Researcher: A loop phenylalanine of the target, the Paenibacillus flagellar assembly factor FliW, sits against the strands of a 94-residue minibinder.

The target sequence is: MESTRLGDIKVTGSEKVVFNQGLPGFEELRNFAILDLEIELPIKLLQSEEESSLSLLIGNPFHFYPEYEWDMPEHAQQELRIEQPEDVEVWSVIILPANAAEATINLLAPIVMNKKTREAKQIILHNSAYSNRHPLLKAPSHEEREG

The starting binder is: MARRRRNRDSLRIRNRDRRPRPRGAPSPEERRRIREFLERLLSNPVTREVVKKYGDKGFFPIFYEKDGNLYVRFLYENEKGELKVEEELVRRAQ

In silico complex, binder last:
Amino acid sequence: MESTRLGDIKVTGSEKVVFNQGLPGFEELRNFAILDLEIELPIKLLQSEEESSLSLLIGNPFHFYPEYEWDMPEHAQQELRIEQPEDVEVWSVIILPANAAEATINLLAPIVMNKKTREAKQIILHNSAYSNRHPLLKAPSHEEREG
Amino acid sequence: MARRRRNRDSLRIRNRDRRPRPRGAPSPEERRRIREFLERLLSNPVTREVVKKYGDKGFFPIFYEKDGNLYVRFLYENEKGELKVEEELVRRAQ
């Protein structure tokens, strides 16, 4: 059976990740995998291992928004047992609308993983200026206007 | 006045990839390749139909099957700034 989201795009790697409290709205689903795709881009798939039809398109937010930064909420730091920033891996969900040029990345609710334990949680950056819909493909306007 | 030291209450998360200077934003070529990849995903008729129906209803549509039925859940932010989930049936099993 072909994937309803990926079609025939090949998976080239897989690394487990565990959401001990599940994703919002899918609290029963805890075991996921981050799948590398054949595309050599900073975009991957977060795939449920328990519900095969549930996949999330994710991207490295620091690649798209280099100035992205925030303070780890205390509850997330404690739950994930994160002691140092270098122990953290961050992914952001990508929203794909009908017009691919209008794709967005959710910087308001990053997925945070402890690289040592591979435990993850999606958190909400309350009181930040970040949006759930930052442009994914925005270019400096000067460069995009190629004459 | 008493001196207070409550610094380091939380970890600062930021871009730590500073050498050699990584591309901070996608180059024009990389943006083109990303756009082409996303268009490839949208060429799937099921993906296109679901995205067309639900693509702007919330933060992120999450599609899943249960008992042969296709559902979508999407994340939205209510008027209080709280992240919520809503679910809709997209297609019944035959």

What kind of evidence do we have?

Modeller: Every structure and outcome here is computed, and none rests on a binding measurement. Each variant is compared with the parent, the best design so far.

Researcher: Take binder Pro26 to Leu with Gly55 to Ser. These loop residues respectively contact target His63 and Phe64, and graze target Ile95.

Modeller: Predicted binding is about the same, so the parent stays. Leu26 trades target His63 for Leu137, and Ser55 meets target Pro97. Neither swap is isolated.

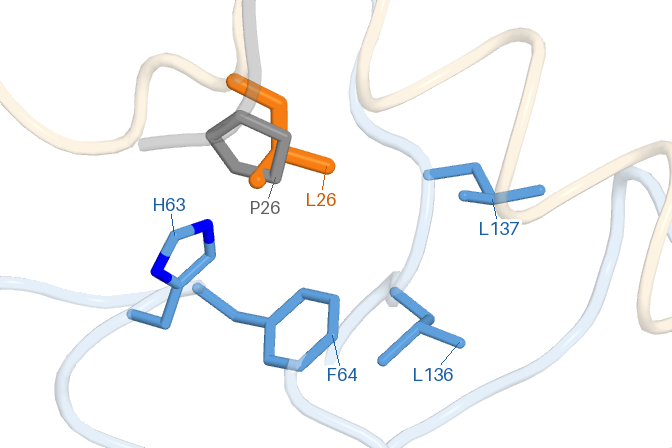
Binder Pro26 to Leu near target His63, Phe64 and Leu137, with the old side chain gray, the new orange and target residues blue. The close-ups each come from a single predicted structure, whose polar contacts are dashed; some don't hold up in repeat predictions, and the text doesn't count them.

Researcher: What about Leu41 to Glu with Leu42 to Val, in the binder's first helix? Both contact target Leu96; the first also reaches Leu6 and Leu57, the second Ala100.

Modeller: The pair is predicted to weaken binding and is dropped. Glu41 only brushes the target, and Val42 loses target Ala100. A charge probably suits this greasy patch poorly, though either swap could contribute.

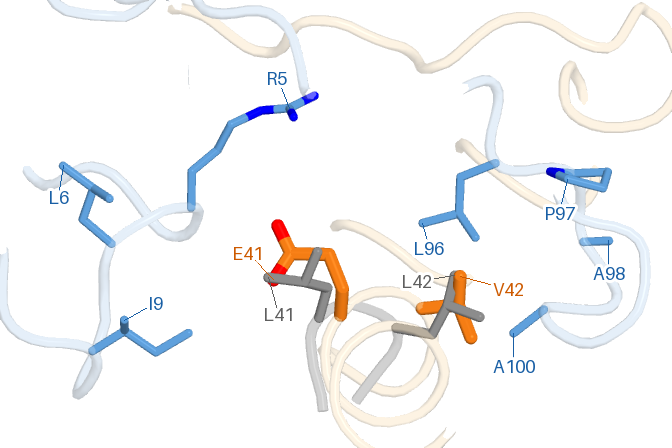
Binder Leu41 to Glu and Leu42 to Val near target Leu6, Leu96 and Ala100.

Researcher: And Ile62 to Ala? On the binder's first strand, it rests against target Phe26, Leu54 and Leu56.

Modeller: Predicted binding hardly changes, and Ile stays. Ala62 loses target Leu56 but keeps Phe26 and Leu54, which may suffice here.

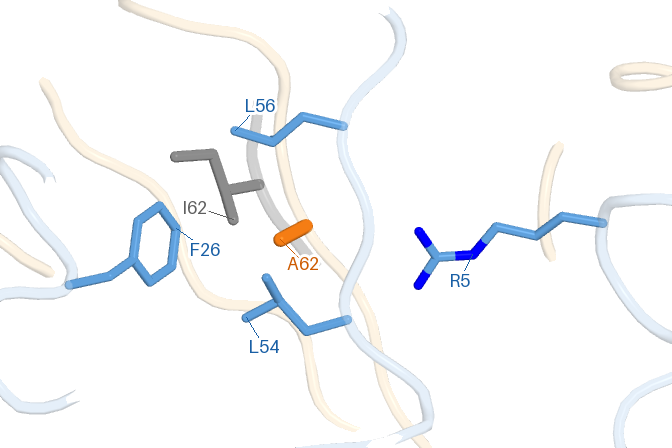
Binder Ile62 to Ala beside target Phe26, Leu54 and Leu56.

Researcher: Consider Phe37 to Trp with Glu39 to Ile, in the binder's first helix. The ring lies among target Ile9, Leu37, Ile39, Leu41, Ile43 and Leu57; the glutamate skims target Ala100.

Modeller: Together they are predicted to weaken binding, so both are discarded. Trp37 loses target Ile9, while binder Ile39 remains peripheral. The larger ring may fit less well, but its effect is not separated.

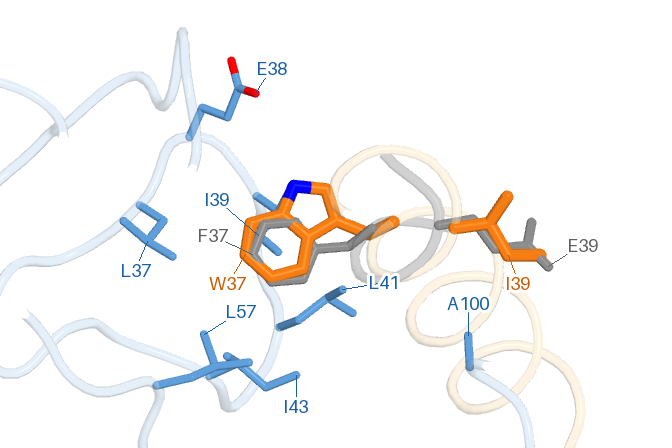
Binder Phe37 to Trp and Glu39 to Ile near target Leu41, Ile43, Leu57 and Ala100.

Researcher: How about Gly55 to Ser with Phe60 to Asn? Both binder loop residues graze target Ile95, and the ring also brushes target Leu56 and its neighbours.

Modeller: This variant is predicted to strengthen binding and becomes the parent. Ser55 contacts target Pro97 and makes a backbone hydrogen bond to target Arg133; Asn60 hydrogen-bonds to target Gln122. These polar links may anchor the loop, but neither swap earns the credit alone.

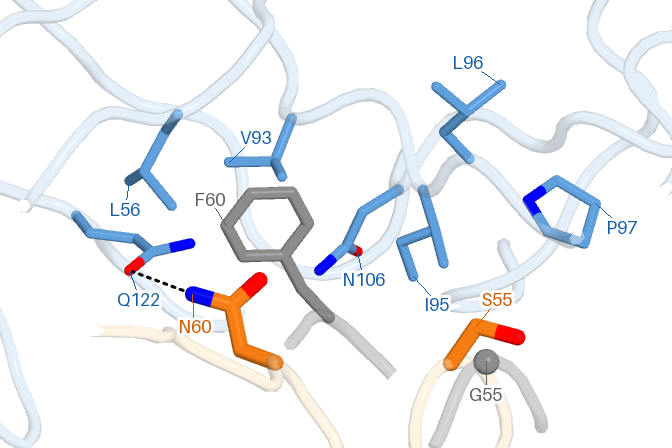
Binder Gly55 to Ser and Phe60 to Asn near target Ile95, Pro97 and Gln122.

Researcher: What does Ala25 to Leu do? This binder loop residue only skims target His63 and Phe64.

Modeller: It leaves predicted binding about level and is not kept. Leu25 reaches target Pro140, perhaps too peripheral a contact to matter.

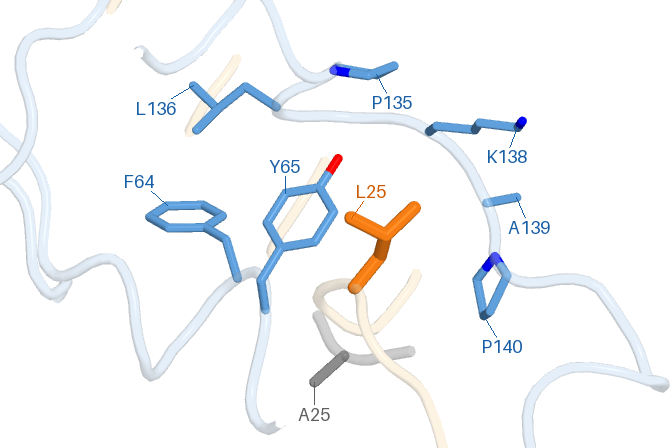
Binder Ala25 to Leu near target Phe64 and Pro140.

Researcher: And Arg12 to Met? This binder loop arginine lies against target Trp70 and forms salt bridges with target Glu69 and Asp71.

Modeller: No real change in binding is predicted, and Arg stays. Met12 loses the bridges but still touches target Glu69 and Trp70, suggesting that the charge adds little.

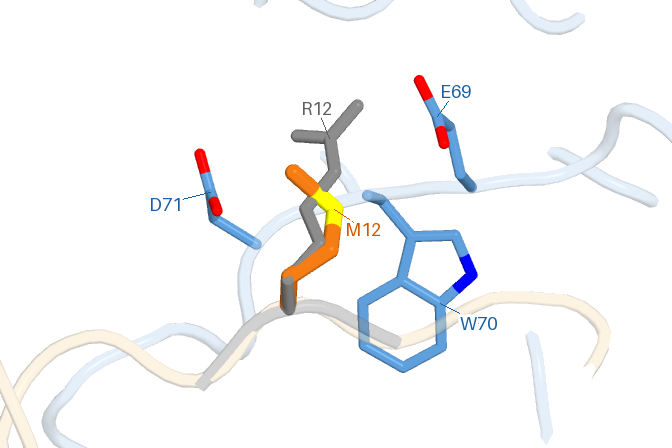
Binder Arg12 to Met beside target Glu69, Trp70 and Asp71.

Researcher: Nearby, what about binder Arg14 to Gln? It rests against target Glu69.

Modeller: Predicted binding holds steady, so the parent stands. Gln14 keeps that contact, which apparently needs no positive charge.

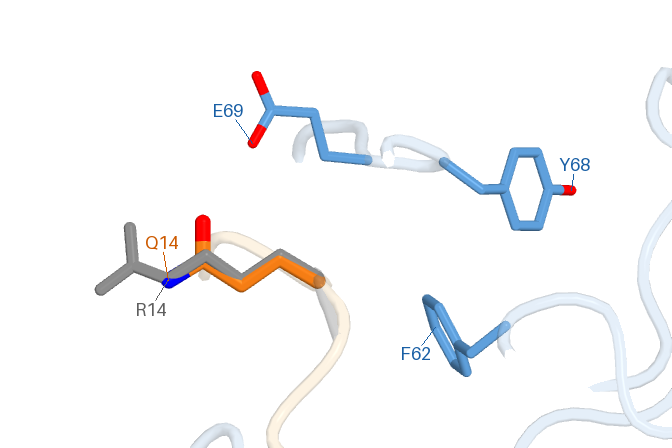
Binder Arg14 to Gln near target Tyr68 and Glu69.

Researcher: Take binder Asn60 to His. The loop asparagine hydrogen-bonds to target Gln122.

Modeller: The swap is predicted to strengthen binding, giving a new parent. His60 contacts target Val93 and Ile95 and hydrogen-bonds to Asn106 instead. Its polar ring probably suits this mixed surface by combining packing with a hydrogen bond, which neither Phe nor Asn achieves here. Binder Phe59 also gains a backbone hydrogen bond to target Asn132.

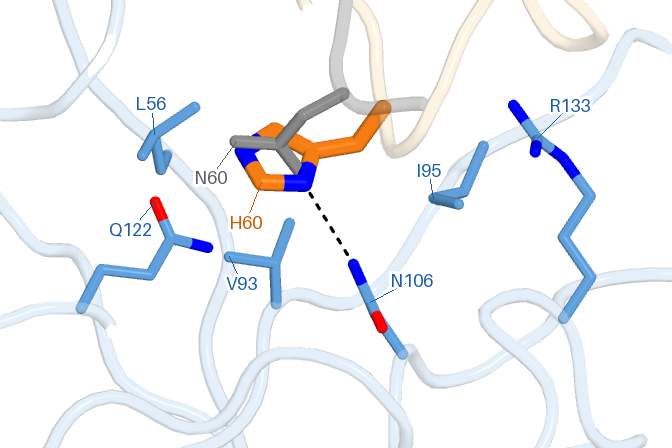
Binder Asn60 to His among target Val93, Ile95, Asn106 and Gln122.

Researcher: And binder Phe59 to His? Besides that backbone bond, this loop residue contacts target Leu108, Ile124 and Asn132.

Modeller: That is predicted to weaken binding greatly, so Phe stays. His59 hydrogen-bonds to target Asn132 but leaves Leu108 and Ile124, and the loop loses backbone bonds to target Arg133. Those aliphatic side chains probably need a nonpolar partner.

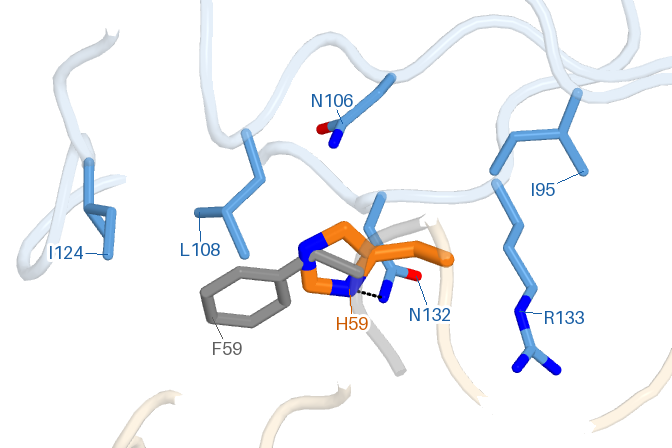
Binder Phe59 to His near target Leu108, Ile124 and Asn132.

Researcher: What about binder Ile62 to Ala on this parent? The strand residue still touches target Phe26, Leu54 and Leu56.

Modeller: Here it is predicted to weaken binding sharply and is rejected. Ala62 retains only target Phe26. Losing Leu54 as well may matter, though the contacts do not fully explain why the earlier parent tolerates the same swap.

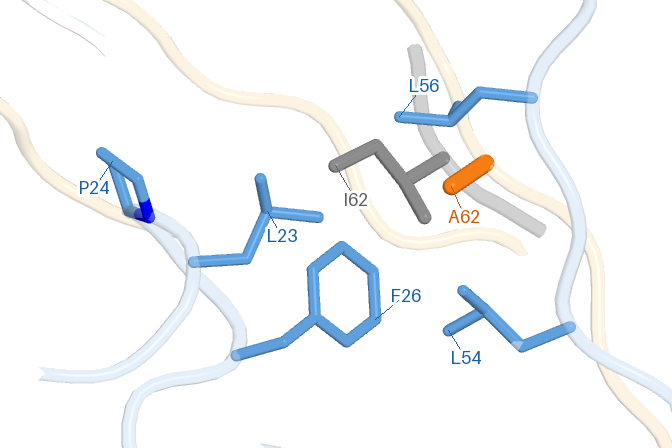
Binder Ile62 to Ala near target Phe26, Leu54 and Leu56.

Researcher: And Ala2 to Arg, near the binder's amino terminus, with no steady target contact?

Modeller: Binding is predicted to stay much the same, and Ala remains. Arg2 finds no lasting partner either.

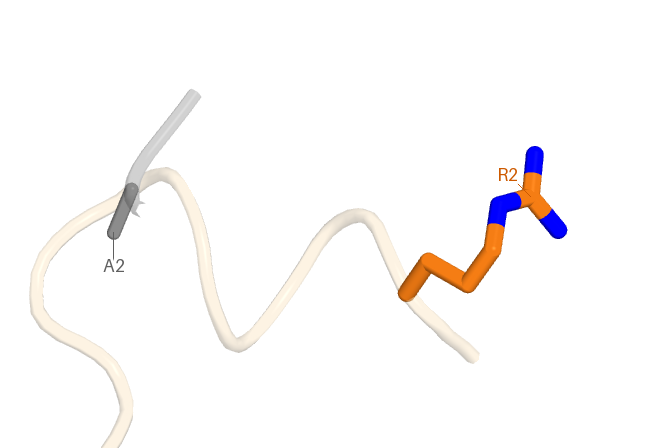
Binder Ala2 to Arg, with the old binder laid onto the new pose and no target residue close enough to draw.

Researcher: Consider Lys52 to Glu in the binder's second helix, where it touches target Ala98.

Modeller: The charge reversal makes little difference to predicted binding and is not carried forward. Glu52 still touches target Ala98, which has no charge to favor either residue.

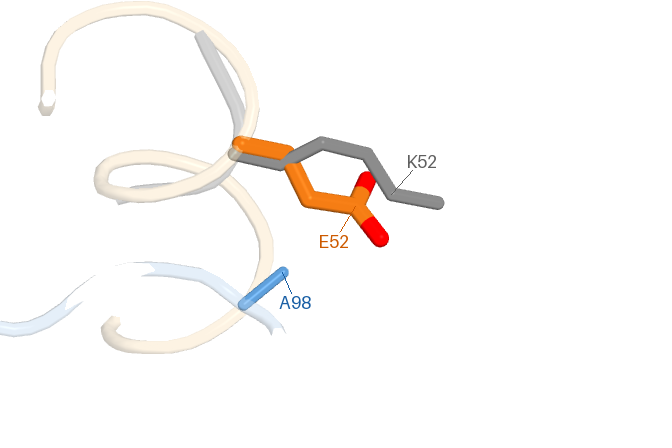
Binder Lys52 to Glu beside target Ala98.

Researcher: What about binder Ser55 to Met? The loop serine contacts target Pro97, and its backbone bonds to target Arg133.

Modeller: It is predicted to weaken binding severely, so Ser stays. Met55 loses both interactions and merely grazes target Ala98. A long side chain probably cannot fit here without displacing the loop.

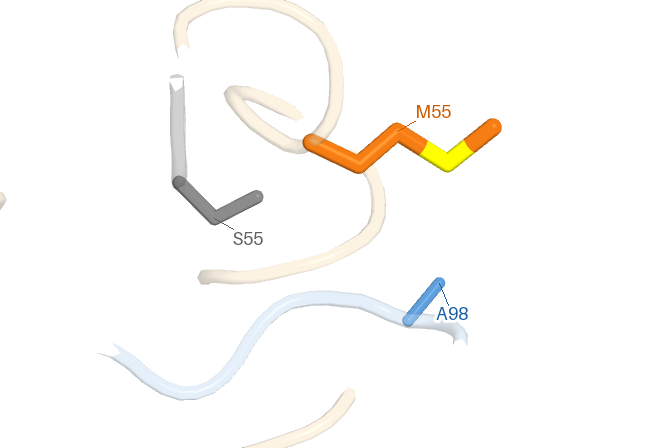
Binder Ser55 to Met near target Ala98, with the old binder laid onto the new pose.

Researcher: And Glu65 to Thr, on the binder's first strand? It touches target Ser53 and bonds to it through the backbone.

Modeller: Predicted binding is essentially unchanged, and Glu stays. Thr65 keeps both interactions and adds a hydrogen bond to target Ser53, which may merely replace one to water.

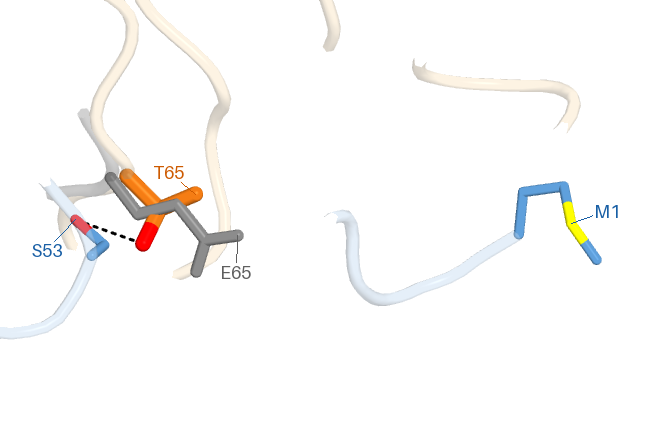
Binder Glu65 to Thr near target Met1 and Ser53.

Researcher: Which design is best overall?

Modeller: The one carrying Gly55 to Ser and Phe60 to His, by way of Asn. It is predicted to bind far more strongly than the start, with a confidently modelled interface.

Its sequence is: MARRRRNRDSLRIRNRDRRPRPRGAPSPEERRRIREFLERLLSNPVTREVVKKYSDKGFHPIFYEKDGNLYVRFLYENEKGELKVEEELVRRAQ

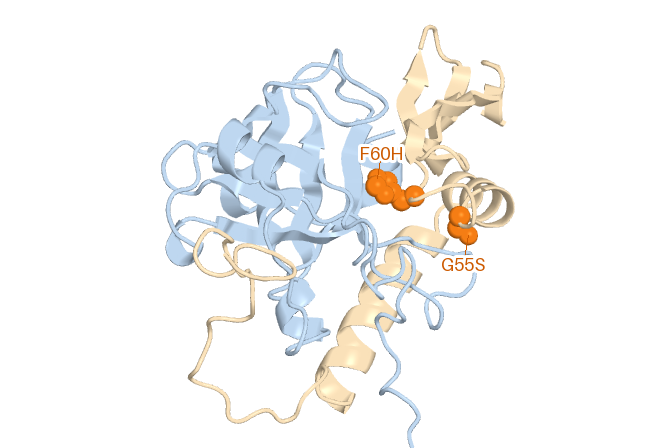
The final complex, with the target pale blue, the binder pale orange and side chains that differ from the start as orange spheres.

Researcher: What does this target want from a binder?

Modeller: The predictions favor a loop with small Ser55 against target Pro97, nonpolar Phe59 against target Leu108 and Ile124, and polar, aromatic His60 by target Val93, Ile95 and Asn106. That loop's backbone bonds to target Asn132 and Arg133. They also favor hydrophobic Ile62 against target Phe26, Leu54 and Leu56, and keeping binder Phe37, Leu41 and Leu42 on the target's aliphatic surface, though evidence for that helix comes from paired swaps.

Binder Leu11 and Ile13 make backbone bonds to target Met72 and Trp70 but are untested, while the charges at binder positions 12, 14, 52 and 65 seem individually to matter little. The predictions argue against bulk at binder position 55, polarity at 59, shrinking 62 in the final design and, less certainly, charge at 41 or a larger ring at 37.